Researcher: The site on this target poses a mixed problem: a greasy patch of leucine, isoleucine, methionine and phenylalanine, glycines that offer almost no side chain to hold, and charged residues around the edge. A binder has to bury oil against oil and still satisfy the charges. The target is an anti-sigma factor antagonist from Desulfobotulus, possibly one domain of it, and the starting binder is a helical miniprotein of 91 residues.
Target sequence: MLDIRRQNINQVEILHLQGVLNAETSPLLEEVLQQISQMPLPMVLLCVEDLEYISSAGMGCFIGAIGSIRKKGGDLRFAGMQPRVKRIFTLLDMEDFFPQFDSMEKGLASFSEGQ
Starting binder: SREELKAFVKEFFDDPEAIEKIVRFLEEEGLSVRMAKRIVAVALSIDFYKTKGLSEEEVRKLLEEFLELFGGGDEDFKRLGRELLRELFSD

This is the structural model for those sequences.
């Protein structure tokens, strides 16, 4: 079960993920990311403090979206990543590829700095 | 070793045919541990698009964007990613 709460602050699309991101639940997130990627400047912050688990299918969702987002000058960034879900990023050597921040506030500020 | 590569790939894929293709690709190229991890990430990108029904040509276009972003100018990585695409779409 995955819950996605969406809000927009300072032109950043904030997605609060709670629960499990796997092959069964990832279609919900894929639809939201596809919609956001159609924006002229897709700036996405994934708040994952309450995310319990992420599978390879969940990672595929982010990997599949990042190219089109960055091509438009946007980005897909993370806030509140916990050790329990960080493992798959480490296993794929992607810790630096997806910018990560300790809090939503720091993640939001990162978009204002042009980074 | 092949056994270590296979164990690693199995963490991300369930299809025995896909696993074998990826393991064979990694083994034949003689990749460092870091490069092997990065190529498995490419395999995930390809699999994501392939399961959505995109053609090899459609995936190739999207993959080029990912290869540039993830590869950071590493031409060997990008070449390997393109070769993997052909392998995963081949019957």
């Amino acid at each position: 079960m995955l819950d996605i709460r969406r809000q927009n602050i300072n032109q950043v699309e904030i997605l609060h993920l709670q629960g499990v991101l796997n092959a069964e639940t990832s279609p919900l997130l894929e639809e939201v990311l596809q919609q956001i990627s159609q924006m002229p400047l897709p700036m996405v912050l994934l708040c994952v403090e309450d995310l319990e688990y992420i599978s390879s299918a969940g990672m595929g969702c982010f990997i599949g979206a990042i190219g089109s987002i960055r091509k438009k000058g946007g980005d897909l960034r993370f806030a509140g990543m916990q050790p329990r879900v960080k493992r798959i990023f480490t296993l794929l050597d992607m810790e630096d590829f997806f910018p990560q921040f300790d809090s939503m506030e720091k993640g939001l500020a990162s978009f204002s700095e042009g980074q | 070793s092949r056994e270590e590569l296979k164990a690693f790939v199995k963490e991300f894929f369930d299809d025995p045919e896909a696993i074998e293709k990826i393991v064979r690709f990694l083994e034949e190229e003689g990749l460092s541990v870091r490069m092997a991890k990065r190529i498995v990430a490419v395999a995930l990108s390809i699999d994501f698009y392939k399961t959505k029904g995109l053609s090899e040509e459609e995936v190739r276009k999207l993959l080029e964007e990912f290869l540039e972003l993830f590869g950071g100018g590493d031409e060997d990585f990008k070449r390997l990613g393109r070769e993997l695409l052909r392998e995963l779409f081949s019957d």
How does the starting design meet the site?

Modeller: Everything I say about binding comes from a structure prediction model, not from a laboratory test. In the model, helix 1 places Phe12 on the target's Ile88, Leu91 and Leu92. Helix 3 runs across the middle, with Leu44 on Ser56 and Leu92, and Phe48 beside Gly60 and Gly64. Helix 4 sets Phe66, Leu69 and Phe70 around Met94 and Phe97. At the rim, binder Arg34 pairs with target Asp93, Glu11 with Arg87, and Lys52 with Glu30. This design is the first baseline.

Researcher: Start on helix 4, where Glu65 faces target Lys71. Is binding to the target enhanced by the E65V variant?

Modeller: No, predicted binding is essentially unaltered, and the baseline stands. Glu65 forms a salt bridge with Lys71; Val65 gives that up and rests on Gly67 instead. My inference is that a small greasy contact makes up for the lost charge pair.

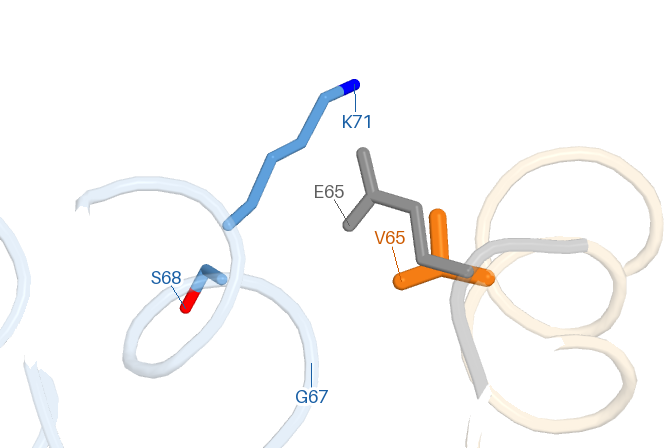
Close-up of E65V, with the old side chain gray, the new one orange and target residues Gly67, Ser68 and Lys71 blue. Here and below, any dashes link polar atoms that lie close in one sampled model; only those that persist from model to model count as bonds in the text.

Researcher: Val40, in helix 3, sits against target Leu92. What's the likely effect of V40T?

Modeller: Likely no real change in the prediction, so the baseline stays. Val40 touches Leu92, and so does Thr40. The two side chains are close in size, which probably explains why so little shifts.

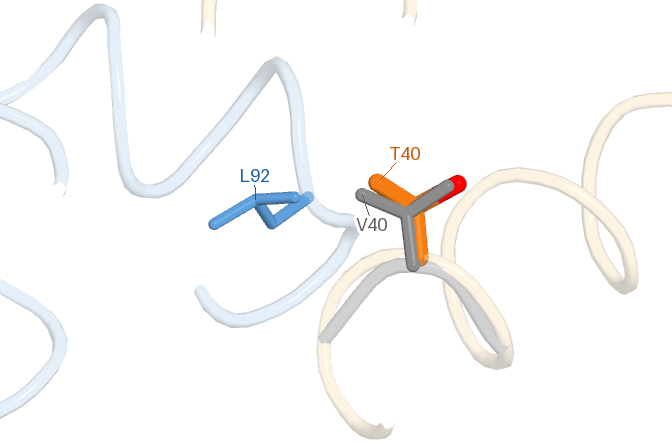
Close-up of V40T beside target Leu92, old side chain gray and new one orange.

Researcher: Further along helix 3, Tyr49 lies over target Gly64. Would Y49F strengthen how the binder grips the target?

Modeller: No, modelled binding stays roughly where it was, and the mutation isn't kept. The Tyr49 side chain hydrogen-bonds to the backbone of Gly64 and lies against that residue. Phe49 loses the hydrogen bond but keeps the packing, so the aromatic ring seems to matter more than the hydroxyl.

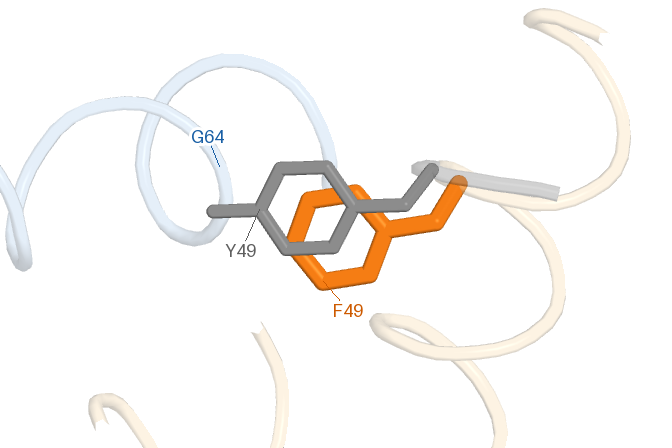
Close-up of Y49F over target Gly64, old side chain gray and new one orange.

Researcher: Now the reverse swap in helix 4, at Phe70. Evaluate F70Y: better binder, worse binder, or equivalent?

Modeller: Equivalent, by prediction, and the baseline is unchanged. Phe70 and Tyr70 both pack against target Met94 and Phe97. Nearby, Leu69 picks up Ile66 while Phe66 lets go of Met94. The ring is retained, which likely accounts for the level result.

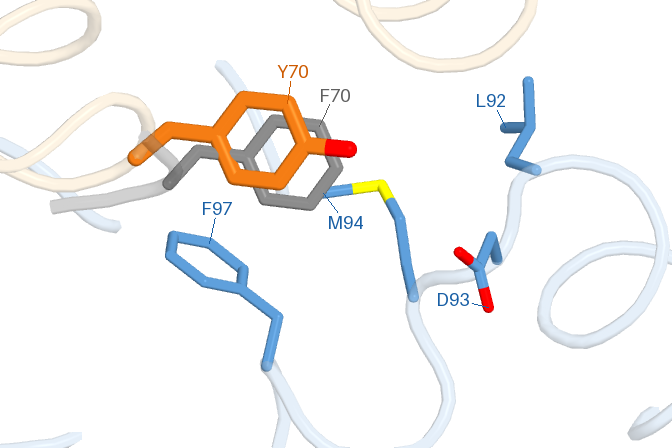
Close-up of F70Y near target residues Leu92, Asp93, Met94 and Phe97, old side chain gray and new one orange.

Researcher: Leu44 is in the middle of helix 3, against Ser56 and Leu92 of the target. Rank L44Q against the running best: which binds the target more strongly?

Modeller: The baseline does, by a wide margin in the prediction, so it stays. Leu44 packs on Ser56 and Leu92; with Gln44 the model can no longer place the binder with confidence. A polar amide is probably costly to bury in such a greasy spot.

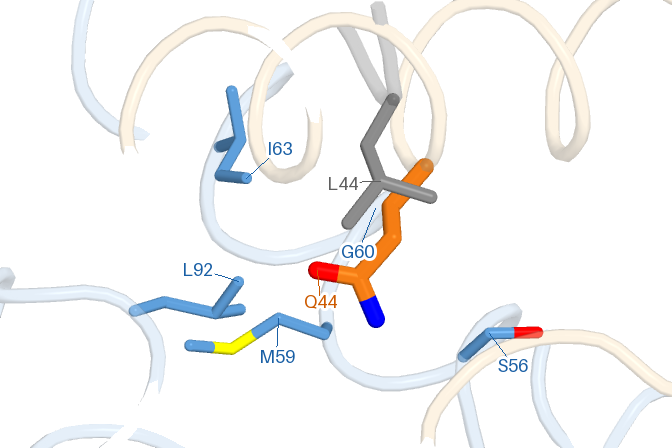
Close-up of L44Q near target residues Ser56, Met59, Gly60, Ile63 and Leu92, old side chain gray and new one orange.

Researcher: Lys37, also in helix 3, lies along Leu92 and Asp93. Is binding to the target enhanced by the K37N variant?

Modeller: No, it is essentially unaltered in the prediction, and the baseline stands. Lys37 packs on Leu92 and Asp93. Asn37 moves to Leu91 and Leu92, and its side chain hydrogen-bonds to the backbone of Leu91. Binder residues Arg34, Arg38 and Phe70 gain contact with Asp93, which may offset the loss of the lysine there.

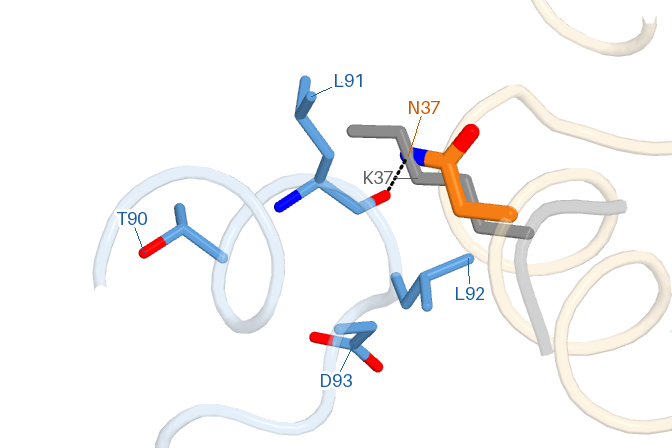
Close-up of K37N near target residues Thr90, Leu91, Leu92 and Asp93, old side chain gray and new one orange.

Researcher: Take the same position with arginine, and remove the Tyr49 hydroxyl as well. What's the likely effect of K37R + Y49F?

Modeller: Likely no real change in predicted binding, so neither mutation is carried forward. Arg37 makes only light contact with Thr90 through Asp93, where Lys37 packed on the last two. Phe49 loses the hydrogen bond to Gly64 and touches it only lightly. Weaker contacts with a level result are something the model doesn't explain.

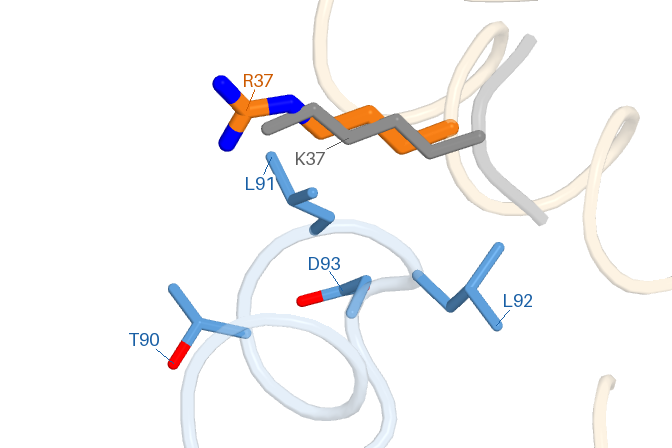
Close-up of K37R, from the K37R + Y49F candidate, near target residues Thr90, Leu91, Leu92 and Asp93, old side chain gray and new one orange.

Researcher: Next, a candidate that flips two charges and enlarges a helix 4 leucine. Would R34E + E65K + L69F strengthen how the binder grips the target?

Modeller: No, it weakens the predicted grip severely, and the baseline stays. Arg34 pairs with Asp93, Glu65 with Lys71, and Leu69 packs on Gly67, Arg70 and Phe97. The new candidate has no reliable placement at all. Both charge swaps put like charge near like, a plausible cause, but the three mutations can't be separated.

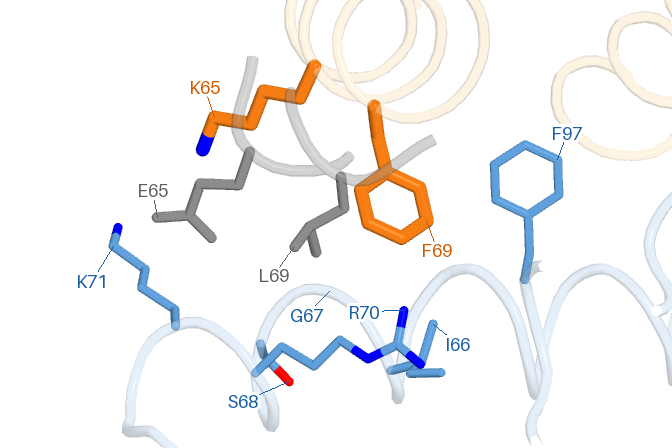
Close-up of L69F and E65K, from the R34E + E65K + L69F candidate, near target residues Ile66, Gly67, Ser68, Arg70, Lys71 and Phe97, old side chains gray and new ones orange.

Researcher: Back to arginine at 37, this time with Ser45, which only grazes target Ile63. Evaluate K37R + S45L: better binder, worse binder, or equivalent?

Modeller: Better binder, by prediction, and it becomes the new baseline with both mutations. Leu45 now packs on Ile63, Arg37 rests on Leu91, and Arg38 gains contact with Asp93. Greasy contact at Ile63 is a likely contributor, though the pair was judged together.

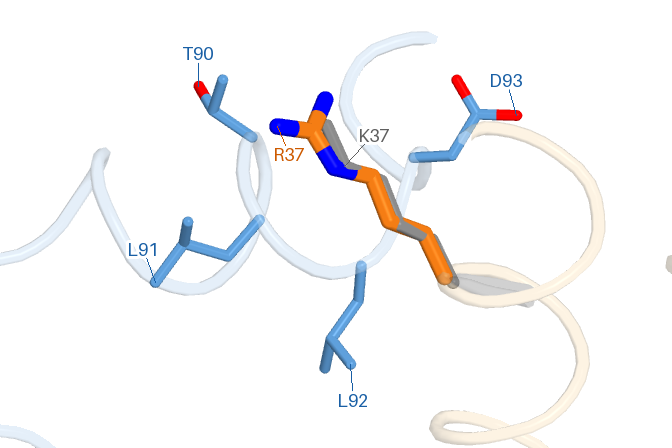
Close-up of K37R, from the K37R + S45L candidate, near target residues Thr90, Leu91, Leu92 and Asp93, old side chain gray and new one orange.

Researcher: On that baseline, shorten Leu69 in helix 4. Rank L69T against the running best: which binds the target more strongly?

Modeller: The baseline, by far, according to the model, so L69T is dropped. Thr69 still reaches Gly67, Arg70 and Phe97, as Leu69 does, but it is smaller and more polar, so it probably fills that greasy spot less well. Elsewhere, Arg38 loses its salt bridge with Asp93.

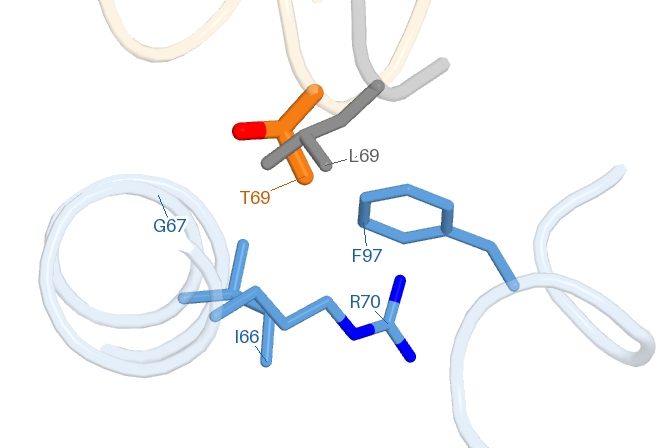
Close-up of L69T near target residues Ile66, Gly67, Arg70 and Phe97, old side chain gray and new one orange.

Researcher: Two earlier mutations return, joined by an arginine facing target Glu30. Is binding to the target enhanced by the Y49F + K52R + E65V variant?

Modeller: Yes, enhanced in the prediction, and all three mutations enter the baseline. Arg52 keeps the salt bridge that Lys52 made with Glu30 and also packs on it. Phe49 stays on Gly64 without the hydrogen bond, Val65 trades Lys71 for Gly67, and Phe66 gains Ile66. The added packing probably helps, but no single mutation can claim the gain.

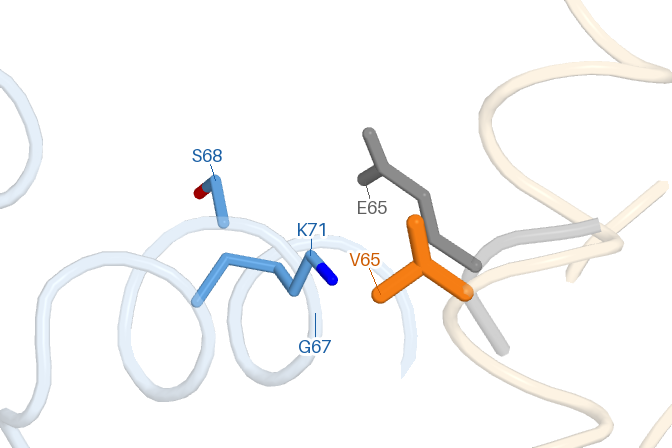
Close-up of E65V, from the Y49F + K52R + E65V candidate, near target residues Gly67, Ser68 and Lys71, old side chain gray and new one orange.

Researcher: Repeat the threonine swap at 40 on this new baseline. What's the likely effect of V40T?

Modeller: Likely a gain in predicted binding this time, so Thr40 is carried forward. Yet both Val40 and Thr40 pack on Leu92, just as before. The contacts don't show why the result differs from the earlier background.

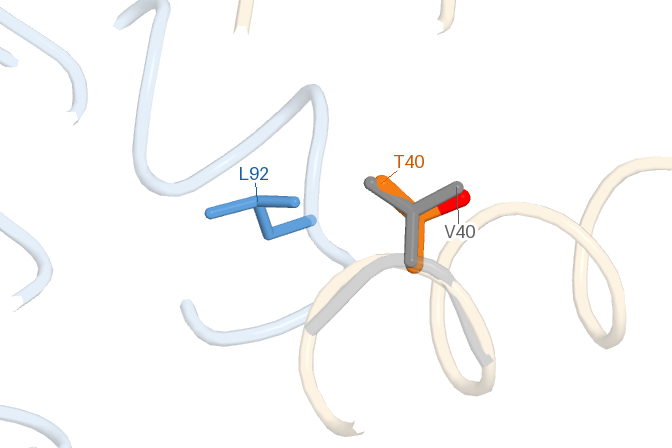
Close-up of V40T on the newer baseline, beside target Leu92, old side chain gray and new one orange.

Researcher: Now a triple: a bulky ring at 37, a short side chain at 52, and a hydroxyl at 70. Would R37W + R52S + F70Y strengthen how the binder grips the target?

Modeller: No, the predicted grip is far weaker, and the baseline stays. Trp37 still covers Leu91 and Leu92, and Tyr70 keeps Met94 and Phe97 while its side chain hydrogen-bonds to the backbone of Leu92. Ser52, though, has no steady contact where Arg52 paired with Glu30. Helix 1 suffers too, with Glu11 losing Arg87. The missing charge pair is a likely factor, not a proven one.

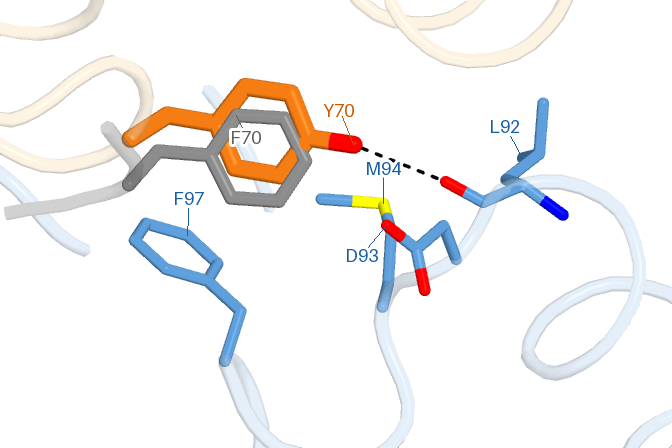
Close-up of F70Y, from the R37W + R52S + F70Y candidate, near target residues Leu92, Asp93, Met94 and Phe97, old side chain gray and new one orange.

Researcher: Arg38, in helix 3, pairs with target Asp93. Evaluate R38K: better binder, worse binder, or equivalent?

Modeller: Worse binder, by a large predicted margin, so Arg38 stays. Lys38 still touches Asp93, but the salt bridge is gone. The positive charge is the same, so arginine's larger head group probably suits this spot better.

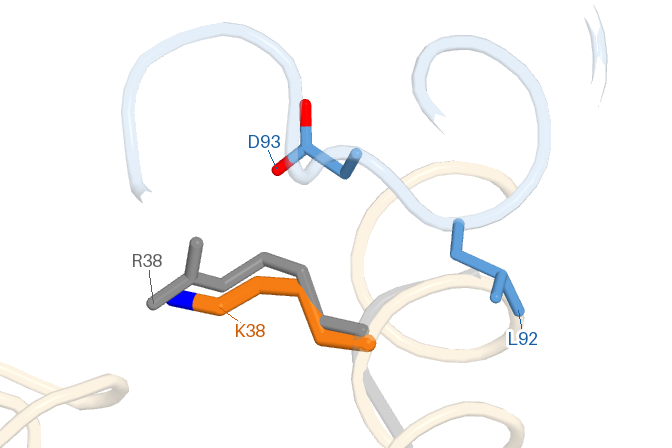
Close-up of R38K near target residues Leu92 and Asp93, old side chain gray and new one orange.

Researcher: Position 49 again, now without a ring. Rank F49L against the running best: which binds the target more strongly?

Modeller: The baseline is predicted to bind more strongly, so Phe49 stays. Phe49 packs on Gly64; Leu49 finds no lasting contact, though Leu44 gains Ser56. A flat aromatic ring seems to suit the bare glycine better than a branched chain.

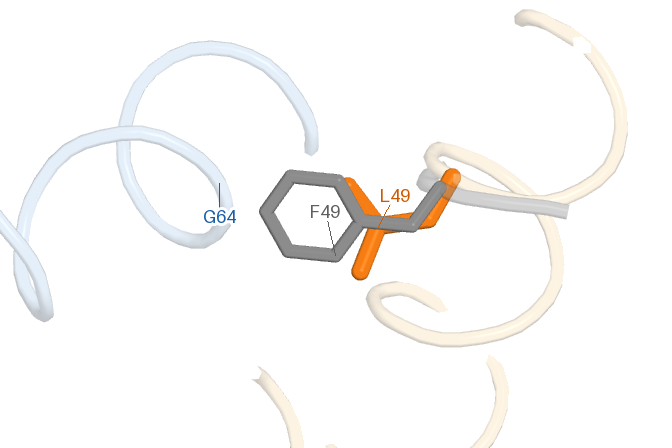
Close-up of F49L beside target Gly64, old side chain gray and new one orange.

Researcher: Put a charge where Leu45 meets Ile63. Is binding to the target enhanced by the L45E variant?

Modeller: No, it is greatly diminished in the prediction, and the baseline holds. Leu45 packs on Ile63. Glu45 instead hydrogen-bonds to Ser56 and pairs with Arg84, in a binding pose that differs from the baseline's. A negative charge is probably a poor match for Ile63.

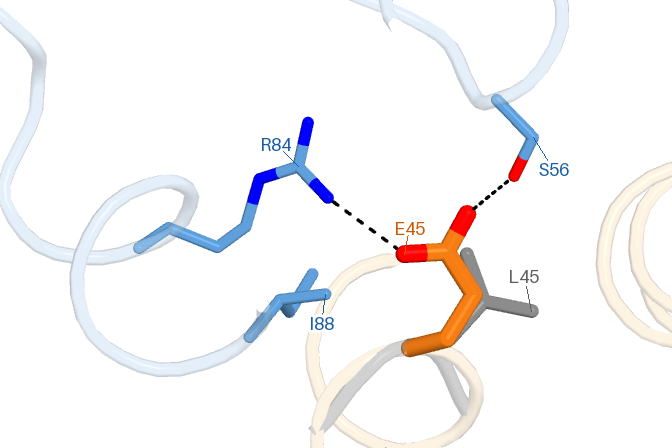
Close-up of L45E, with the old binder laid onto the new pose, near target residues Ser56, Arg84 and Ile88, old side chain gray and new one orange.

Researcher: Last region, helix 1, where Phe12 covers Ile88, Leu91 and Leu92. What's the likely effect of F12L?

Modeller: Likely a gain in predicted binding, and Leu12 joins the baseline. The backbone hydrogen bond to Ser56 survives, but the packing by residue 12 goes, as do Phe8 on Leu91 and Glu11's pairing with Arg87. In return, Phe13 reaches Ala57, and Ile19 reaches Ser56 and Ile88. Perhaps the smaller leucine makes room for these neighbours.

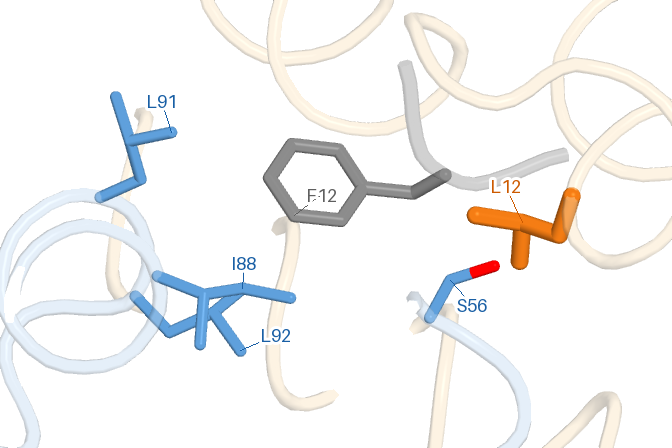
Close-up of F12L near target residues Ser56, Ile88, Leu91 and Leu92, old side chain gray and new one orange.

Researcher: Which design stands as the best overall?

Modeller: This last one, predicted to bind far better than the start. It carries F12L, K37R, V40T, S45L, Y49F, K52R and E65V.
Final binder: SREELKAFVKELFDDPEAIEKIVRFLEEEGLSVRMARRITAVALLIDFFKTRGLSEEEVRKLLEVFLELFGGGDEDFKRLGRELLRELFSD

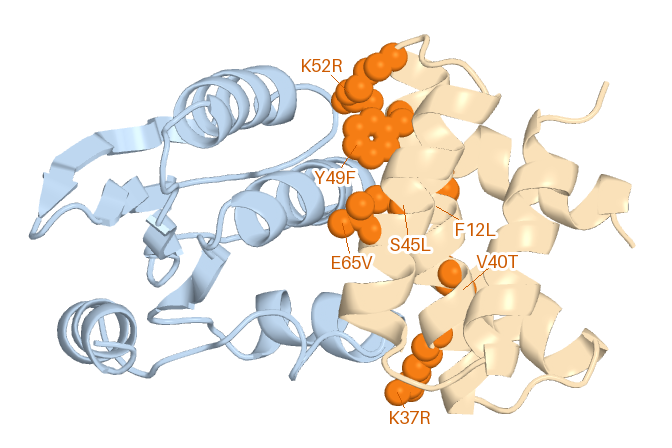
The whole final complex, target pale blue and binder pale orange, with the side chains that differ from the start shown as orange spheres.

Researcher: So what does this target want from a binder?

Modeller: The predictions favor a greasy helix 3 core: leucine at 44, where glutamine fails, and leucine at 45, where glutamate fails, although Leu45 arrived alongside K37R. Position 49 wants an aromatic ring; tyrosine and phenylalanine score alike, and leucine falls short. On helix 4, leucine at 69 beats threonine, and phenylalanine there appears only in a failed triple. Position 70 accepts phenylalanine or tyrosine.

At the rim, the predictions favor arginine at 38 facing Asp93, with lysine a poor substitute. A positive residue at 52 suits Glu30, and arginine at 34 suits Asp93, but their replacements were tested only in combinations. Position 37 is tolerant, and 65 accepts valine. Threonine at 40 and leucine at 12 help in the later backgrounds, for reasons the contacts only partly reveal. What to avoid is polar or charged groups against the greasy centre, and giving up the arginine that holds Asp93.